The starting design is a 90-residue minibinder set against a Pirellulaceae signal peptide and transmembrane protein, possibly just one domain of it.

Target: MSVTISIAPTSEDTWIIRNAVYRWLVARVADLHADQPDVVEQLTISGYCGGISLDRHLQESPELARRIADALRATIDHIRTHAGPLTDDSDAPWPELQPQVCTALDDLQLLLDRFAVVADP

Starting design: MKKKEKIKLALKELLYQLEYLLKLAKNDPNPESYKENFLNKIKNAKKFLKEFGKISPDDDYIYDKLEKIYKKLKKIDPDYSKDEFIKDFF

All structures and binding outcomes here are computed predictions rather than measurements. Residues belong to the binder unless identified as the target's.

The first helix supplies most of the interface. Lys6 pairs with target Glu41, Leu9 rests on target Ile45, and Glu13 and Gln17 make central hydrogen bonds. Farther along, Glu19 pairs with target Arg56 and Tyr20 meets target Pro9 and Thr14. From the second helix, Phe48 leans on target Ile45 and Tyr48. Each variant is built on the best design so far, called the baseline.

Problem: Any binding benefit from Tyr16Trp with Gln17Phe?

Solution: No predicted benefit and no harm, so the baseline stays. Trp16 keeps target Arg56 and His57 and also reaches target Ser53 and Glu60. Phe17 gives up glutamine's hydrogen bonds and rests on target Gly50. Broader packing may offset the lost bonds.

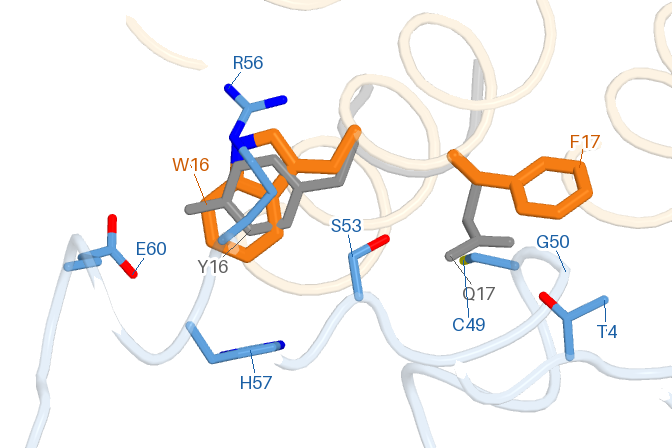
Tyr16Trp and Gln17Phe, with old side chains gray, new ones orange, and target residues including Gly50, Arg56 and His57 blue. Each close-up shows one of several predicted models, with close polar atoms joined by dashes; only those that persist from model to model count as bonds in the text.

Problem: Are Met1Gln, Glu13Asn and Leu14Ala an upgrade for binding?

Solution: No, a large predicted downgrade, with no reliable placement of the binder. Met1 lay against target Glu41, Glu13 hydrogen-bonded to target Ser46, Ser53 and His57, and Leu14 grazed target Cys49. Disturbing that central network may matter, but no swap is isolated.

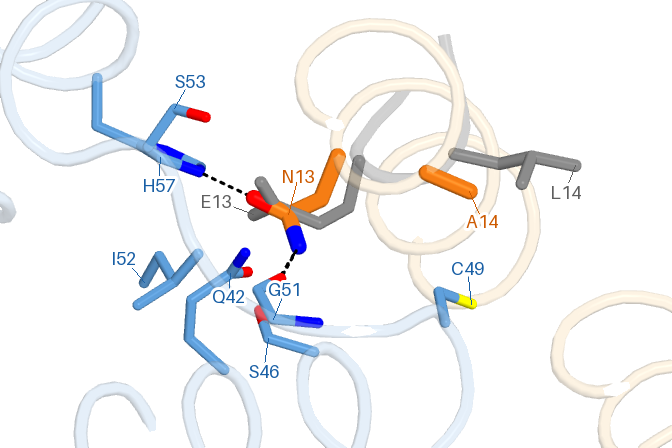
Glu13Asn and Leu14Ala beside target Ser46, Cys49 and His57.

Problem: Do Lys6Phe, Leu9Gly and Phe48Trp make a better or a worse binder?

Solution: A far worse binder, as modelled. The pose shifts, Phe6 loses lysine's salt bridge to target Glu41, and Phe6 and Trp48 settle against target Tyr48. All three positions loosen or lose their hold on target Ile45, and glycine may also destabilize the helix.

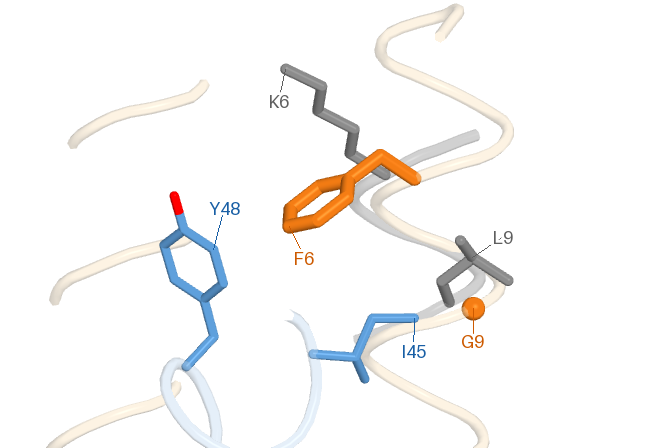
Lys6Phe and Leu9Gly near target Ile45 and Tyr48, with the old binder laid onto the new pose.

Problem: Would a variant with Ala10Lys and Glu19Tyr outcompete the baseline?

Solution: No, it is expected to lose badly, and its position is unresolved. Ala10 just brushed target Ile45 and Cys49, where a long, charged lysine may fit poorly. Tyrosine also lacks the charge that paired Glu19 with target Arg56.

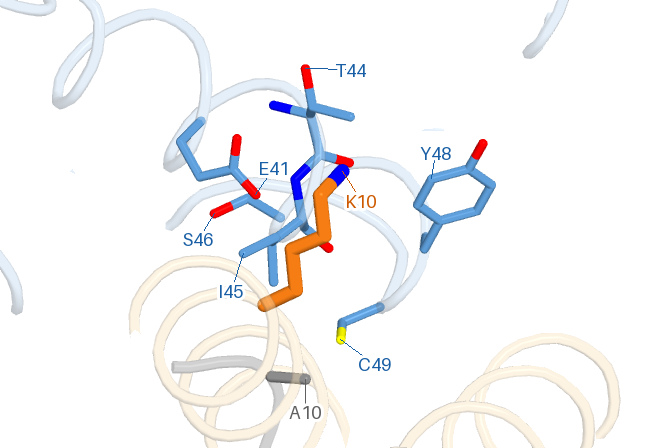
Ala10Lys near target Ile45 and Cys49, overlaid on the baseline pose.

Problem: Do Glu13Ile and Leu14Ala leave binding better or worse?

Solution: Much worse in the prediction, with no dependable pose. Isoleucine cannot reproduce Glu13's hydrogen bonds to target Ser46 and His57. However, Leu14Ala accompanies both this swap and Glu13Asn, so losing the leucine could explain either result.

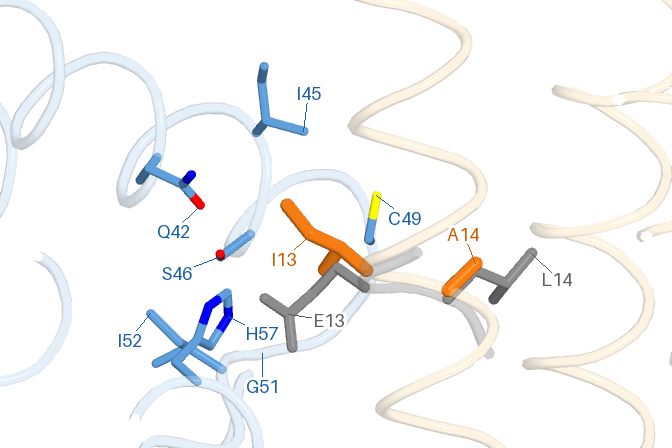
Glu13Ile and Leu14Ala beside target Ser46, Cys49 and His57.

Problem: Would a variant with Tyr20Val and Phe48Val bind better or worse?

Solution: Neither; predicted binding is about the same, and the baseline stays. Val20 keeps target Pro9 but loses hydrogen bonds to target Thr10 and Thr14. Val48 releases target Ile45 but keeps target Tyr48, which Phe52 now also meets, perhaps compensating.

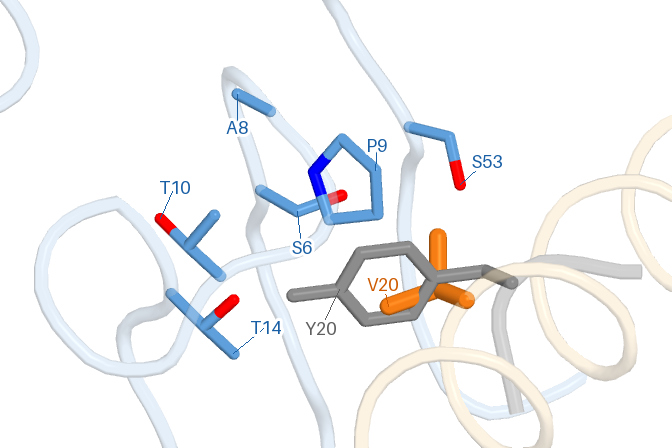
Tyr20Val beside target Pro9, Thr10 and Thr14.

Problem: Any binding benefit from Lys2Arg with Leu9Arg?

Solution: Yes, a predicted benefit, and both swaps enter the baseline. Arg9 retains leucine's contact with target Ile45 and, as the pose shifts, takes over the salt bridge to target Glu41 from Lys6. Glu13 gains one to target Arg56. Position 2 makes no lasting contact, so Arg9's greasy stem and charged tip are the likelier cause.

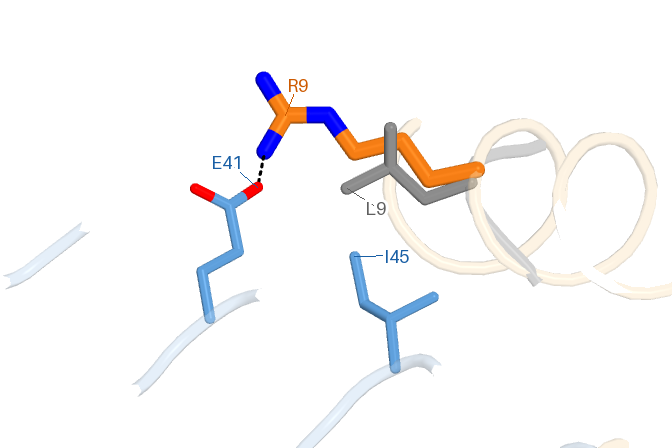
Leu9Arg beside target Glu41 and Ile45, with the old binder laid onto the new pose.

Problem: Is Asn44Arg with Phe48Leu an upgrade over the baseline?

Solution: No, a steep computed downgrade that leaves the docking uncertain. Asn44 nestled against target Met1, Cys49 and Gly50 and bonded to the backbone of target Ser2, while Phe48 met target Tyr48. Arginine may crowd its site, or leucine may replace the ring poorly.

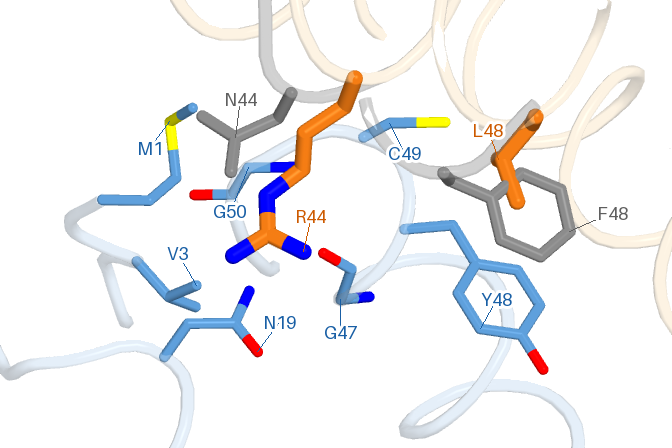
Asn44Arg and Phe48Leu near target Met1, Tyr48 and Cys49, overlaid on the baseline pose.

Problem: Do Lys23Tyr, Lys47Asp and Phe48Tyr make a better or a worse binder?

Solution: A worse binder, by prediction. Tyr23 gains target Pro9 and the binder's Tyr48 adds target Ile45, but Asp47 loses target Met1. The shifted pose also breaks the salt bridges of Arg9 and Glu13, which may outweigh the added packing.

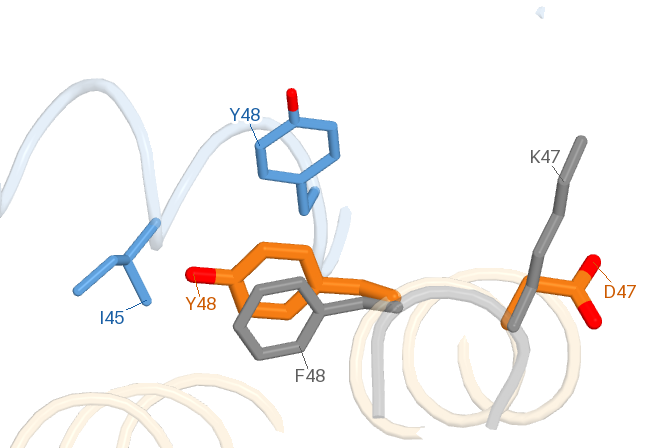
Phe48Tyr and Lys47Asp near target Ile45 and Tyr48, with the old binder laid onto the new pose.

Problem: Would a variant with Ala10Val and Gln17Leu outcompete the baseline?

Solution: No, it is predicted to lose heavily. Both new side chains press on target Cys49, but Leu17 cannot keep glutamine's hydrogen bond to the backbone of target Gly51. The binder moves, parting Glu13 from target Arg56, possibly because of the extra bulk at position 10.

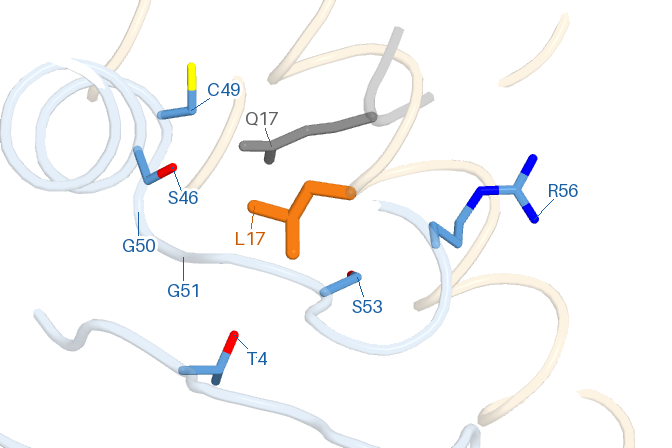
Gln17Leu beside target Cys49, Gly50 and Gly51.

Problem: Do Arg9Tyr and Glu13Asp leave binding better or worse?

Solution: Far worse as computed, and no trustworthy pose emerges. Tyrosine cannot form Arg9's salt bridge to target Glu41. Aspartate keeps Glu13's charge but may fall short of its partners, target Ser46 and Arg56.

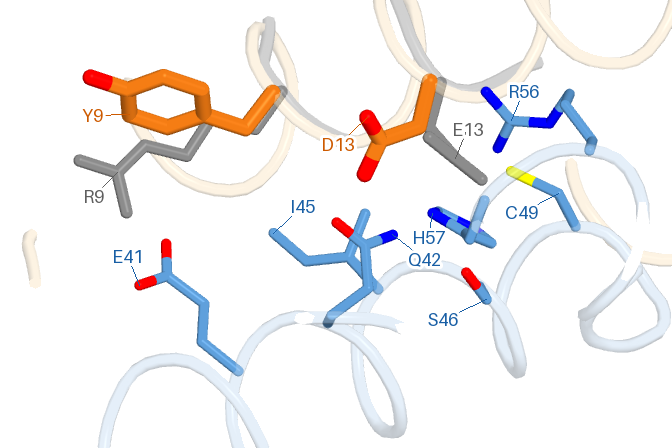
Arg9Tyr and Glu13Asp near target Glu41, Ser46 and Arg56, overlaid on the baseline pose.

Problem: Would a variant with Tyr16His and Lys41Ala bind better or worse?

Solution: Better, the prediction says, and both swaps carry forward. His16 sits against target Arg56, which tyrosine only skimmed, while Ala41 keeps lysine's contact with target Cys49. The binder resettles, linking Lys6, Arg9 and Glu13 to target Glu41, Gln42 and His57 respectively. Smaller side chains may permit this seating, though neither swap earns sole credit.

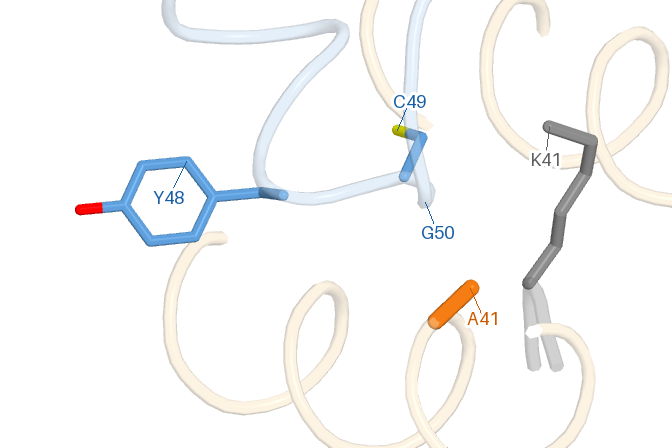
Lys41Ala beside target Tyr48, Cys49 and Gly50.

Problem: Any binding benefit from Gln17Tyr with Phe52Gln?

Solution: Neither benefit nor harm is predicted, so the baseline stands. Tyr17 drops the hydrogen bonds to target Thr4 and Ser53 but still covers target Cys49 and Gly50, suggesting that a ring can serve here. Position 52 has no stable target contact before or after.

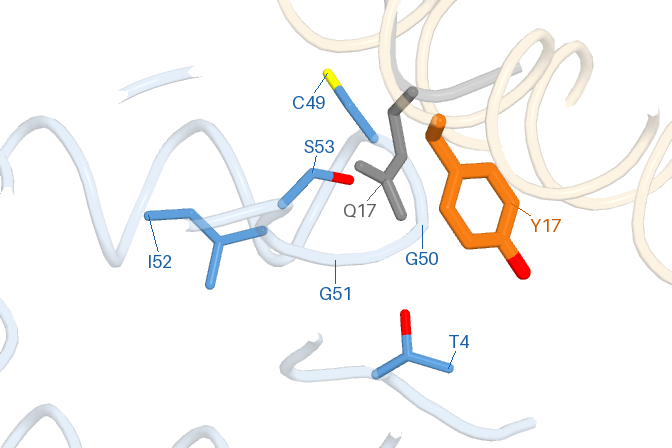
Gln17Tyr beside target Thr4, Cys49, Gly50 and Ser53.

Problem: Is His16Tyr with Asn27Gln an upgrade for binding?

Solution: No, a large modelled downgrade. Tyr16 keeps target Arg56 and adds target His57 and a hydrogen bond to target Glu60, so its contacts do not explain the drop. The longer Gln27 loses asparagine's bond to the backbone of target Pro9, which may contribute.

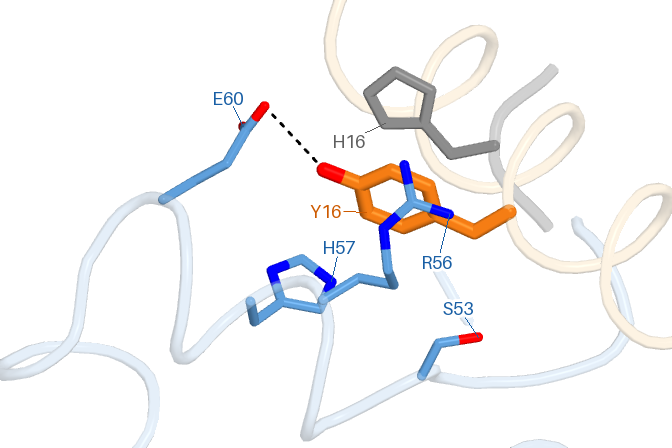
His16Tyr beside target Arg56, His57 and Glu60.

Problem: Do Gln17Tyr, Asn37Glu and Phe48Leu make a better or a worse binder?

Solution: A much worse binder is predicted. Tyr17 again covers target Cys49 and Gly50, while Glu37 loses target Ser2 and Leu48 loses target Ile45. Since this baseline tolerated Tyr17 earlier, suspicion falls on the other two swaps.

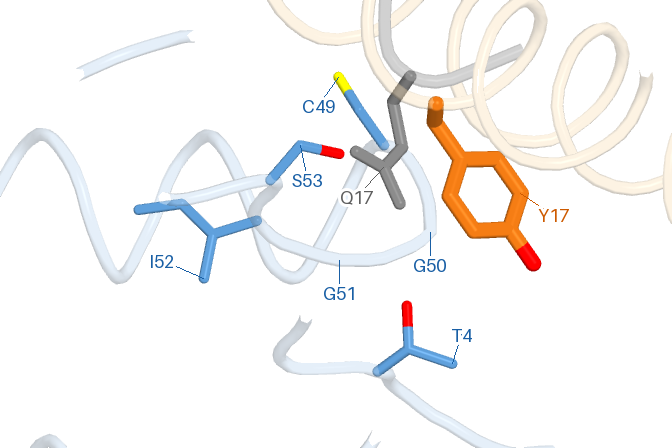
Gln17Tyr near target Cys49, Gly50 and Gly51.

Problem: Would a variant with Tyr20Trp and Asn44Thr outcompete the baseline?

Solution: No, it is expected to trail far behind and cannot be placed reliably. Tyr20 fitted among target Ser6, Pro9 and Ser53, hydrogen-bonding to target Ala8 and Asp55. Tryptophan may be too bulky there, though replacing Asn44 against target Tyr48 could also hurt.

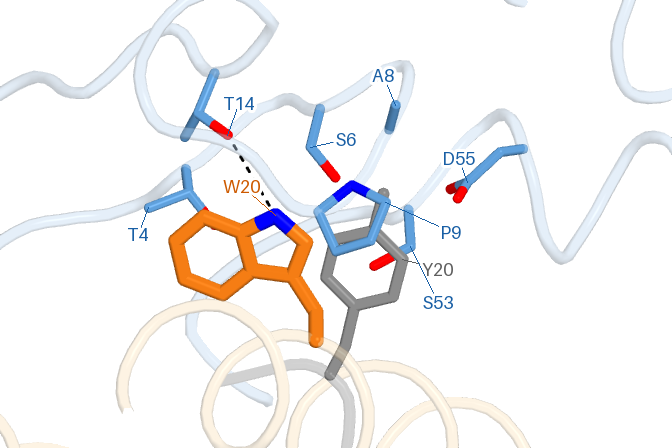
Tyr20Trp among target Ser6, Ala8, Pro9 and Asp55.

Problem: Do His16Ala and Phe48Leu leave binding better or worse?

Solution: Far worse, as modelled. Ala16 scarcely reaches target Arg56, and Leu48 leaves target Ile45 and only grazes target Tyr48. The binder shifts and Lys6 loses its salt bridge, suggesting that one or both rings help hold the pose.

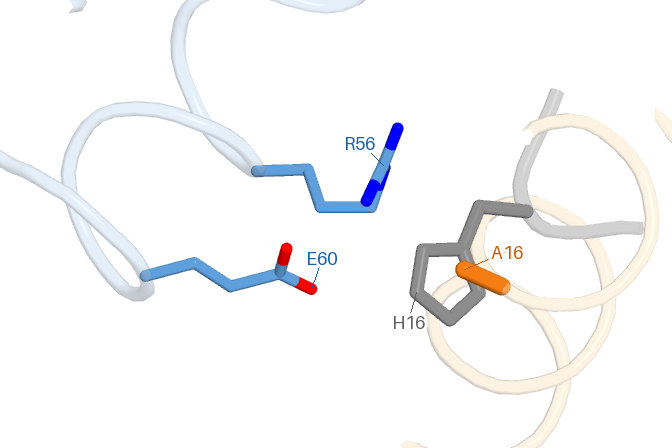
His16Ala beside target Arg56 and Glu60.

Problem: Would a variant with Glu13Ser, Gln17Tyr and Phe48Tyr bind better or worse?

Solution: Better by prediction, and it becomes the baseline. Ser13 trades glutamate's hydrogen bonds to target Ser46 and His57 for one to target Gln42. Tyr17 sheds glutamine's bonds but covers target Cys49 and Gly50, and the binder's Tyr48 keeps target Ile45 and Tyr48. Both tyrosines appeared earlier without a gain, so serine or the combination may be responsible.

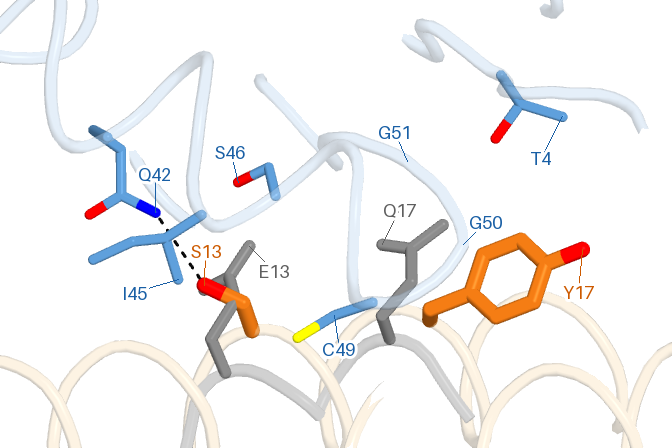
Glu13Ser and Gln17Tyr beside target Gln42, Cys49 and Gly50.

This last variant is the best overall, predicted to bind far better than the start. It carries Lys2Arg, Leu9Arg, Glu13Ser, Tyr16His, Gln17Tyr, Lys41Ala and Phe48Tyr, and its interface is modelled with confidence.

Final design: MRKKEKIKRALKSLLHYLEYLLKLAKNDPNPESYKENFLNAIKNAKKYLKEFGKISPDDDYIYDKLEKIYKKLKKIDPDYSKDEFIKDFF

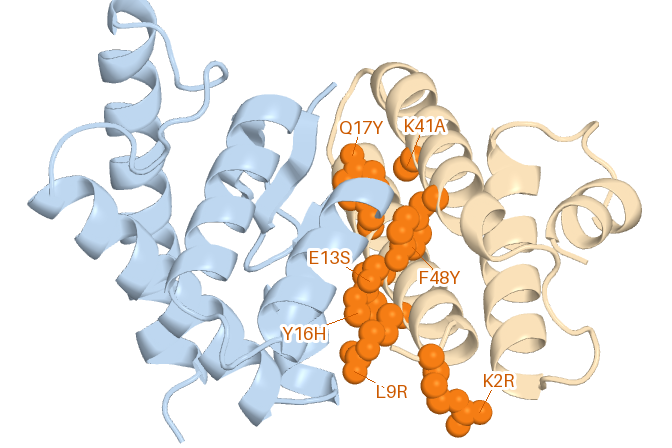
The final complex, with the target pale blue, the binder pale orange and side chains that differ from the start as orange spheres.

The predictions favor a first helix with complementary charges: Lys6 and Arg9 by target Glu41 and Gln42, their stems covering target Ile45, then Lys12 facing target Glu60 and Glu19 facing target Arg56. In the middle they favor small, polar Ser13 together with Leu14 and Tyr17 around target Cys49, and compact His16 against target Arg56 and His57. Tyr20 suits the region around target Pro9, and phenylalanine or tyrosine at position 48 suits target Ile45 and Tyr48, although valines at both positions were tolerated early on.

The predictions disfavor variants that enlarge Ala10, trim Leu14, replace His16, or put glycine or tyrosine at 9, tryptophan at 20 or leucine at 48. Each of those swaps came with others, so the case against any one remains an inference.